The binder covered a largely hydrophobic surface of a gammaproteobacterial GDP-mannose pyrophosphatase, formed by the target's last helix, a neighbouring helix and a stretch of strand.

Target sequence: MVNVYKGDHRLGEIEIIEQVTVFENSYATLYNDKVRFPGGETGNYLRFWWNAPYGVIIFATTPTGQLLLIRNFRHEDRNWQWEVPKGFGEPGVSPQACAAKELSEETGYQGEDWQSIHVLQSHGTPTHLFKATIKAQNPSAPEVSEAIAQEKLLSLAECKELIAAGEVHDPTTLYAISLLELQALS

Starting design, a helical minibinder of 66 residues: MSRRRSSEDLRALITRILRMSREELRRFVDEISDEDLREIARSGDPLDAAIAYYILKLKEKRRRRR

The predicted pose of the binder on its target:
């Protein structure tokens, strides 16, 4: 059972009168909540909620400024795209430890100089964006990511070419590339 | 009716940044007002807001060094 802020319609918020679960599995819960809108009217409103305690997104760069992207098939979109590595957290594991694990498992790279850049709030779950440096490339393939992740190290210019070609759709990958552009200003 | 803008609208700042050359981006950062950045942060996509706040902090750092 999830304890959620119900809100107060008199403050201009949508107030939850009753949480109504219409679907759940181990990854997510979908509600069709009974709500009161700020004008006092009642209705129903869908709310999607991730069941993980947090997510991580890894912005891994080489010392020369190349960004690590993986080729991932997104089930929700039924399409391939280039994106930064990501994963869901587990209870009792810190977000940074999770990020290091996901990077290693998906790509075989070991990250250093970890830095939390930003925390996004979405679908009831904080998502931590980490920056890390990847220096030495281990020729050993990662155990679990060989067939899933084609990875590339891309310069900022190459990343922008992929975007222009329509090969990057993921909003958090677009955010990461834009942040790298801003950080590179000198 | 209150409805969400399209995903393209919601990432307008990020899209602009990604289309700029390095020199264009430097000028953009130098010239955009703090108020315009705060308006973007209030009106749009959470990712645009995150970038807008980052730019505000970058501009603050630059003002302190000058």
């Amino acid at each position: 059972m999830v304890n959620v802020y119900k809100g107060d319609h008199r403050l201009g918020e949508i107030e939850i009168i009753e949480q109504v679960t219409v679907f759940e599995n181990s990854y997510a819960t979908l509600y069709n909540d009974k709500v009161r809108f700020p004008g006092g009217e009642t209705g129903n409103y869908l709310r999607f909620w991730w069941n993980a305690p947090y997510g991580v997104i890894i912005f891994a760069t080489t010392p020369t400024g190349q960004l690590l992207l993986i080729r991932n098939f997104r089930h929700e979109d039924r399409n391939w795209q280039w994106e930064v590595p990501k994963g869901f957290g587990e209870p009792g594991v810190s977000p940074q430890a999770c990020a290091a694990k996901e990077l290693s498992e998906e790509t075989g790279y070991q990250g250093e100089d970890w830095q939390s850049i930003h925390v996004l709030q979405s679908h009831g779950t904080p998502t931590h964006l980490f920056k890390a440096t990847i220096k030495a490339q281990n020729p050993s393939a990662p155990e679990v990511s060989e067939a899933i992740a084609q990875e590339k190290l891309l310069s900022l210019a190459e990343c922008k070419e992929l975007i222009a070609a329509g090969e990057v759709h993921d909003p958090t990958t677009l955010y990461a590339i834009s942040l790298l552009e801003l950080q590179a200003l000198s | 009716m209150s409805r969400r803008r399209s995903s393209e609208d919601l990432r307008a700042l990020i899209t602009r940044i990604l289309r700029m050359s390095r020199e264009e981006l430097r000028r953009f950062v130098d010239e955009i007002s703090d108020e315009d950045l705060r308006e973007i942060a209030r009106s749009g996509d959470p990712l645009d807001a995150a970038i807008a706040y980052y730019i505000l902090k970058l501009k603050e750092k630059r003002r302190r060094r000058r």

Nothing here was measured: the structures were computed, and the effects on binding are a model's presumably reasonable guesses.

The target's last helix ran through the middle of the site, presenting Pro171, Leu174, Tyr175, Ser178, Leu179, Glu181 and Leu182. Target Lys160 and Ile163 lay on the neighbouring helix, and His118 and Leu120 on the strand. Each mutant was made from, and compared with, the best binder so far, called the working design. All swaps were in the binder, and residues numbered above 66 belong to the target.

Following R22F+R26T, the binder was predicted to bind far more weakly. In binder helix 2, Arg22 had hydrogen-bonded to the backbone of target Ala184, while Arg26 had grazed Leu185 and Ser186. The mutant could not be placed reliably on the target, and neither swap could be blamed alone.

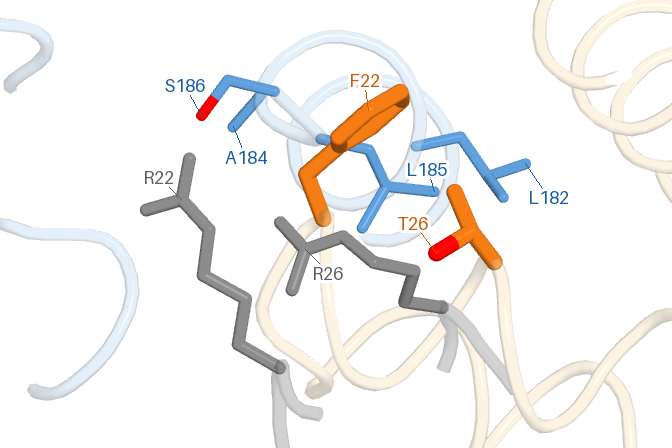
R22F+R26T laid onto the earlier design's pose, with old side chains gray, new ones orange, and target Leu182, Ala184, Leu185 and Ser186 blue. These views use one predicted model apiece and draw its polar contacts as dashes; the text counts only contacts that most of the models share.

For L47V, the forecast was much worse binding. Leu47, in binder helix 4, had nestled against target Leu120, Pro171, Thr172 and Tyr175. No dependable binding arrangement emerged with valine, whose shorter, beta-branched side chain may have filled this patch poorly.

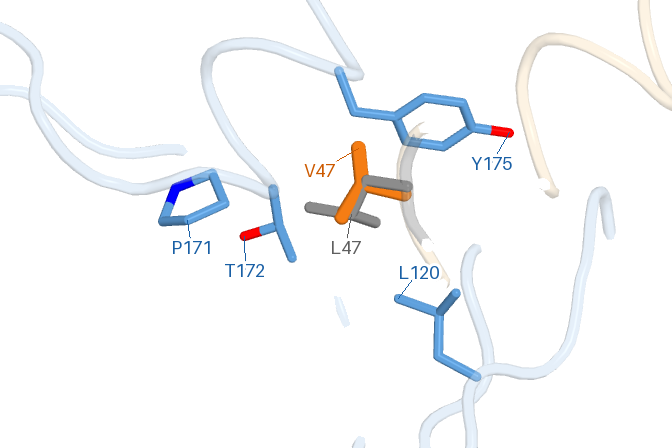
L47V beside target Leu120, Pro171, Thr172 and Tyr175.

The binder bearing I14V+R26M greatly underperformed the working design in the prediction. In helix 1, Val14 kept isoleucine's contacts with target Leu174 and Tyr175, and in helix 2, Met26 settled against Leu185. Binder Arg11 left Pro171, while binder Tyr53 reached His118. These modest shifts did not explain so large a drop.

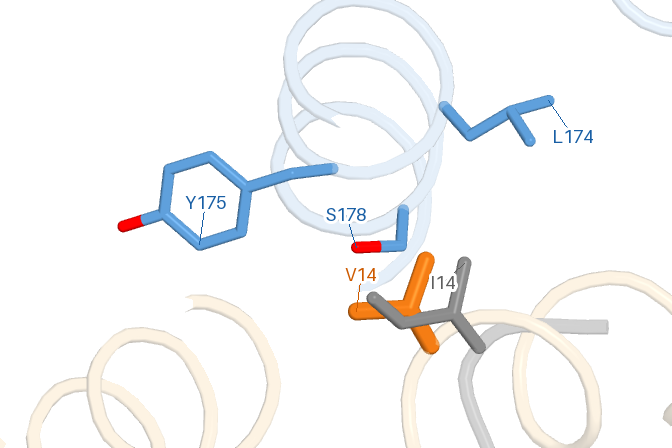
I14V beside target Leu174, Tyr175 and Ser178.

With L47A, predicted affinity worsened sharply. Alanine only brushed target Tyr175, giving up leucine's other partners, and binder Arg11 and Ile51 lost Pro171 and Ser178, respectively. A methyl group was probably too small to cover the patch.

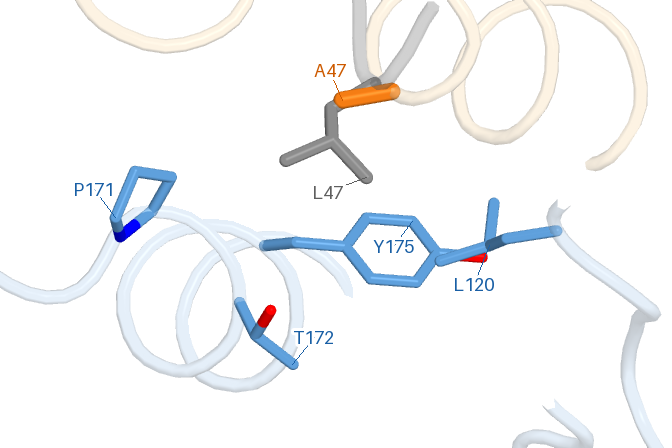
L47A beside target Leu120, Pro171, Thr172 and Tyr175.

The modelled interface for I14A+A50I was far worse than that of the working design. Binder Ile14 had rested on target Leu174 and Tyr175, and Ala50, in helix 4, on His118 and Tyr175. The mutant's position was uncertain, so lost packing at one site could not be distinguished from possible crowding at the other.

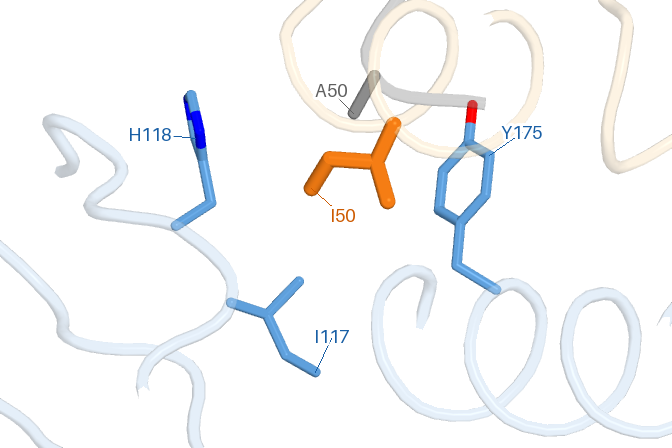
A50I beside target Ile117, His118 and Tyr175.

Of the working design and the L18M mutant, the better predicted binder was the working design, by far. Leu18, in helix 1, had touched target Ile163, Leu174, Ile177 and Ser178 and made a backbone hydrogen bond to Lys160. Methionine retained only Ile177 and Ser178, suggesting that leucine's branched tip better fitted the space between the target helices.

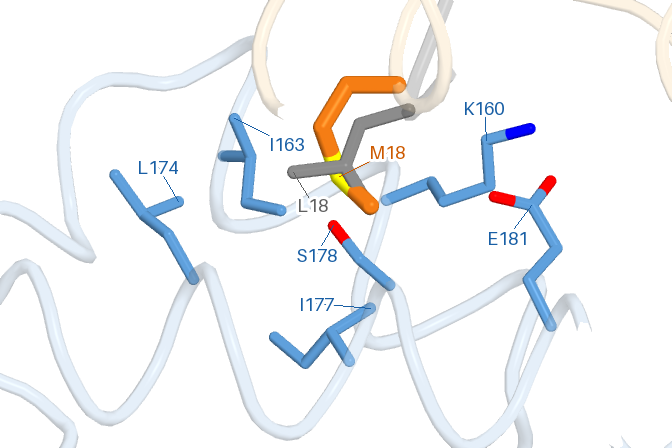
L18M among target Lys160, Ile163, Leu174, Ile177 and Ser178.

Following L47M, the binder was expected to bind much more weakly. Methionine still reached target Leu120, Thr172 and Tyr175, but both it and binder Arg11 missed Pro171, and binder Ile51 lost Leu179. Together with valine and alanine, this implied that the position depended on leucine's shape as well as its hydrophobicity.

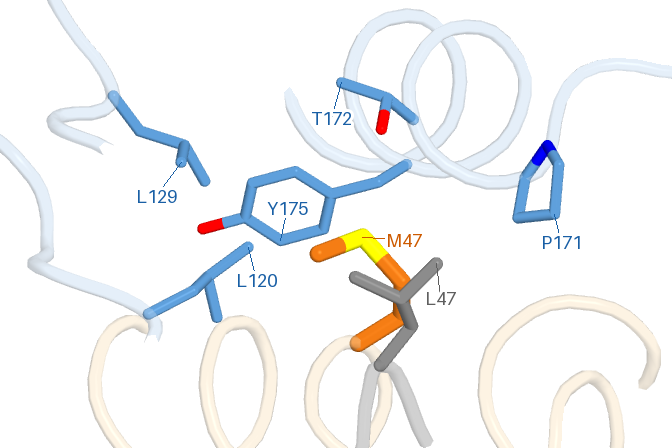
L47M beside target Leu120, Pro171, Thr172 and Tyr175.

For I14V alone, the prediction was worse binding. Valine, one carbon smaller, held target Leu174 but lost Tyr175, while binder Arg11 and Ile51 parted from Pro171 and Leu179, respectively. Isoleucine's extra reach seemed useful, and the steeper drop with I14V+R26M suggested that R26M had added its own cost.

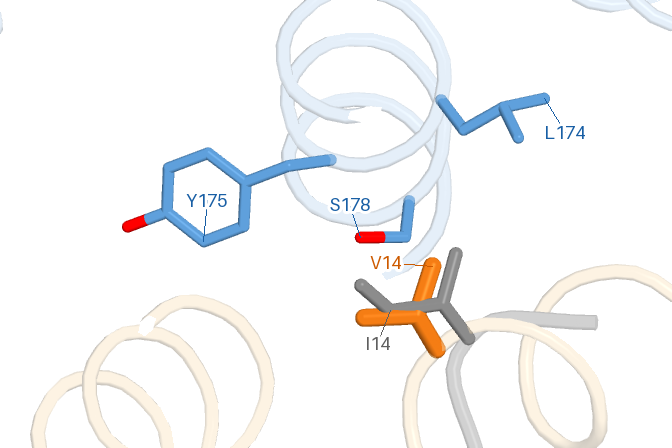
I14V alone beside target Leu174, Tyr175 and Ser178.

The binder bearing I51L was predicted to outperform the working design, and replaced it. In helix 4, Ile51 had contacted target Tyr175, Ser178, Leu179 and Leu182, whereas leucine kept only Tyr175 and Leu182. The contacts did not explain the gain, though leucine's greater preference for helices may have contributed.

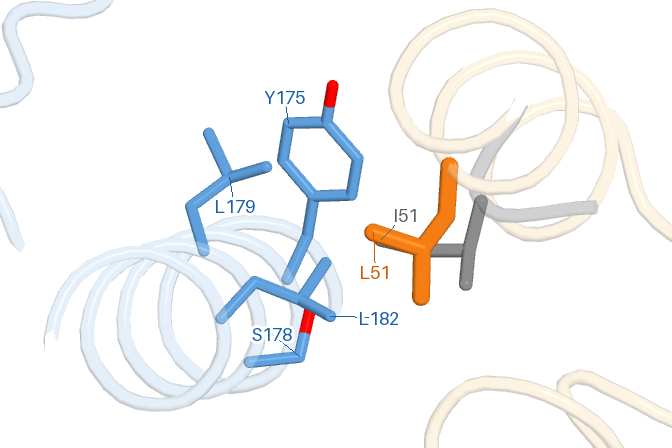
I51L beside target Tyr175, Ser178, Leu179 and Leu182.

With L58A added, computed affinity worsened. Neither side chain at this helix 4 position touched the target consistently, and binder Arg22 even regained its hydrogen bond to Ala184. The contacts offered no explanation, but Leu58 may have supported the binder's own fold.

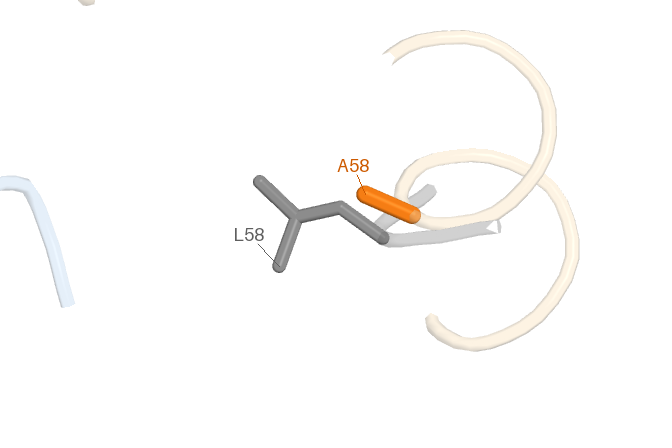
L58A, with no target residue close enough to be drawn.

The predicted interface for I17H+M20K was much poorer than the working design's. Ile17, in helix 1, had skimmed target Ser178 and Glu181, and Met20, in the following loop, had made a backbone hydrogen bond to Lys160. Both swaps put polar side chains in place of hydrophobic ones, but without a trustworthy model of the complex, the cause remained open.

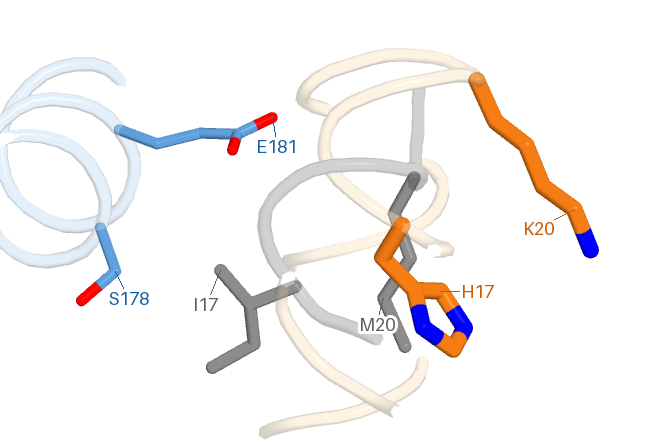
I17H+M20K laid onto the earlier design's pose, near target Ser178 and Glu181.

Between the working design and I14M+Y54M, the prediction strongly favored the working design. Met14 preserved the contacts with target Leu174 and Tyr175. In helix 4, Tyr54 had covered Leu179 and Leu182, but Met54 reached only Leu179. Reduced coverage or the flexibility of two methionines might have been responsible.

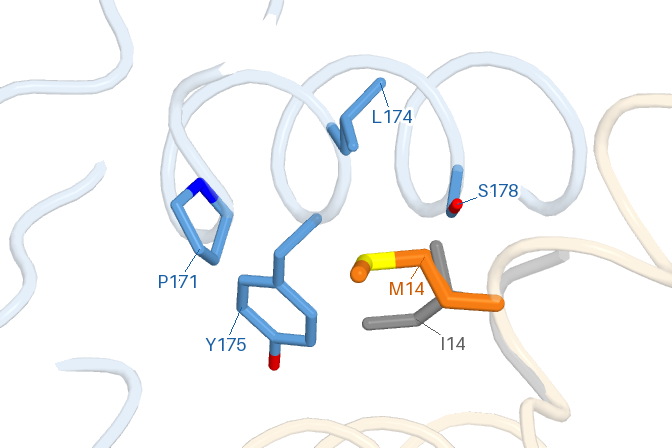
I14M beside target Pro171, Leu174, Tyr175 and Ser178.

Following L18W, modelled binding was far weaker. Tryptophan kept target Ile163 and Leu174 and gained a backbone hydrogen bond to Ser178, but lost Ile177 and Lys160. Binder Ile14 came away from Leu174 and Tyr175, Leu51 left Leu182, and Pro46 met Leu120. The bulky ring appeared to shift the binder across the site.

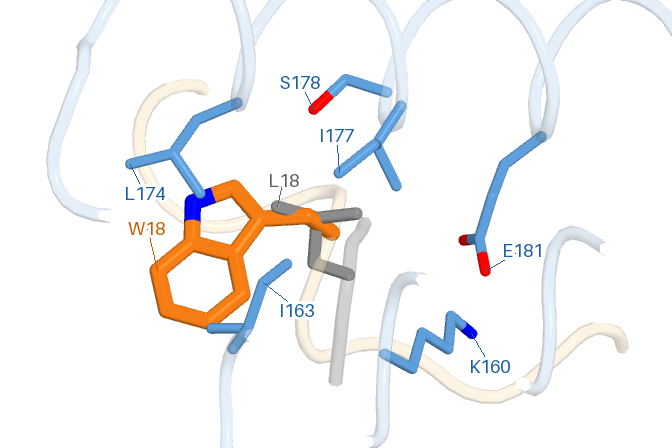
L18W among target Lys160, Ile163, Leu174, Ile177 and Ser178.

For L25V+V29M, the forecast was essentially no change in binding, and the pair was not kept. In helix 2, Val25 retained target Glu181 and Leu185 but lost Leu182, while Met29, like valine before it, only grazed Leu182 and Leu185. Binder Ile17 gained Glu181 and Leu51 lost Leu182. This edge seemed to tolerate some hydrophobic variation.

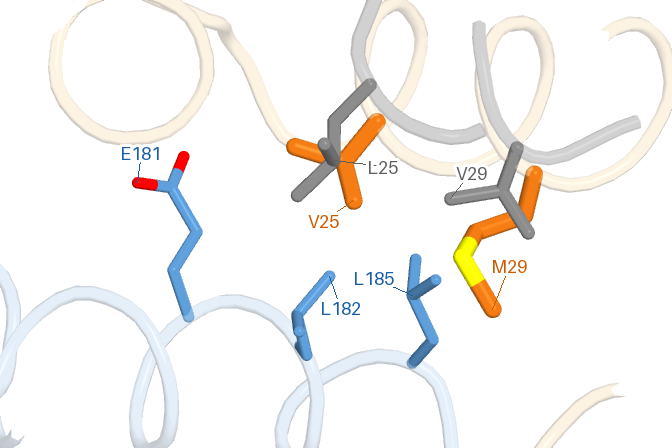
L25V+V29M beside target Glu181, Leu182 and Leu185.

The binder bearing I55V was predicted to perform like the working design, which stayed in place. Both side chains lay against target Leu182 from helix 4, so isoleucine's extra carbon apparently mattered little here.

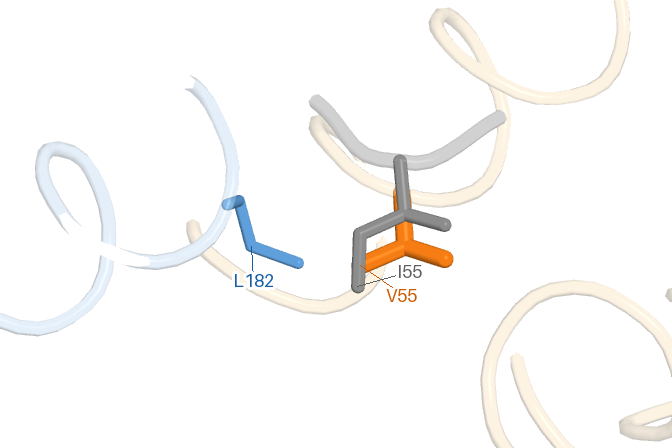
I55V beside target Leu182.

With A50K+Y54D, predicted affinity improved, and both swaps joined the working design. Lys50 kept alanine's contacts with target His118 and Tyr175, extended to Ile117 and hydrogen-bonded to Tyr175. Asp54 gave up Leu182, kept Leu179 and also hydrogen-bonded to Tyr175. Elsewhere in the binder, Leu58 met Leu182 as Leu25 and Leu51 left it, Arg22 reached Leu185, and Leu18 lost its bond to Lys160. Giving the target tyrosine polar partners plausibly helped, although neither swap was tested alone.

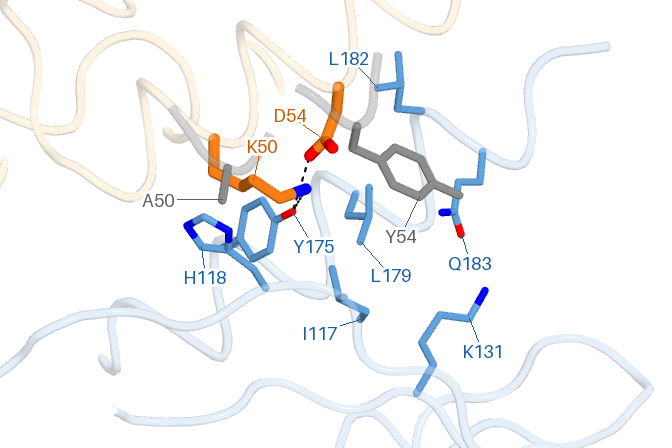
A50K+Y54D beside target Ile117, His118, Tyr175, Leu179 and Leu182.

The computed interface for L25E was far worse than that of the new working design. Binder Leu25 had leaned on target Glu181 and Leu185. Glutamate traded Leu185 for Leu182 and brought its negative charge close to Glu181, making repulsion a likely cause. Binder Arg22 and Arg26 also lost Leu185, and Leu51 lost Ser178.

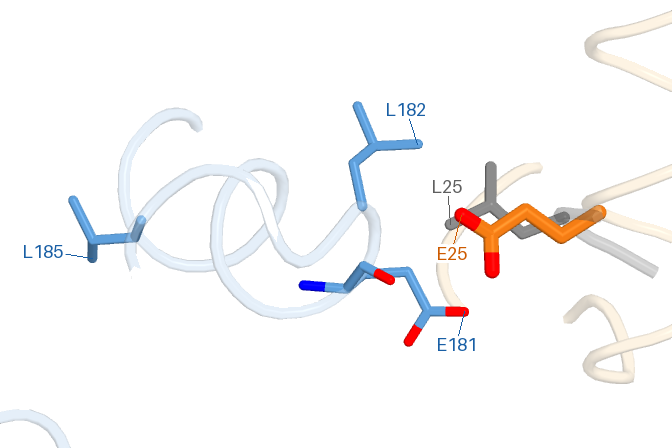
L25E beside target Glu181, Leu182 and Leu185.

The best design overall carried A50K+I51L+Y54D. It was predicted to bind far better than the starting design, and its interface was modelled with confidence.

Final sequence: MSRRRSSEDLRALITRILRMSREELRRFVDEISDEDLREIARSGDPLDAKLAYDILKLKEKRRRRR

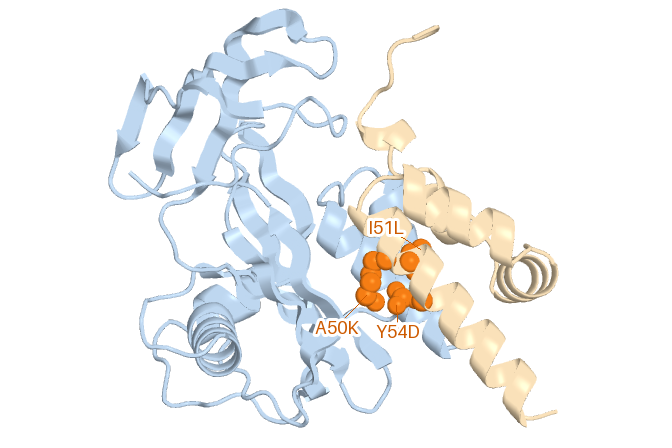
The final complex, with the target pale blue, the binder pale orange and the side chains that differ from the start as orange spheres.

The predictions favored closely fitted hydrophobic side chains at the centre of the interface: binder Ile14 on target Leu174 and Tyr175, Leu18 among Ile163, Leu174 and Ile177, and Leu47 against Leu120, Pro171, Thr172 and Tyr175. They preferred leucine to isoleucine at position 51, and favored Lys50 and Asp54 together as hydrogen-bonding partners for target Tyr175. Toward the end of the target helix, the best design set binder Ile55 and Leu58 on Leu182 and Leu25 and Arg26 on Leu185, with Arg22 forming a salt bridge to Glu181. Modest hydrophobic swaps were tolerated at positions 25, 29 and 55. The predictions argued against smaller side chains at 14, 47 or 58, methionine at 18 or 47, tryptophan at 18, and a negative charge at 25, beside target Glu181.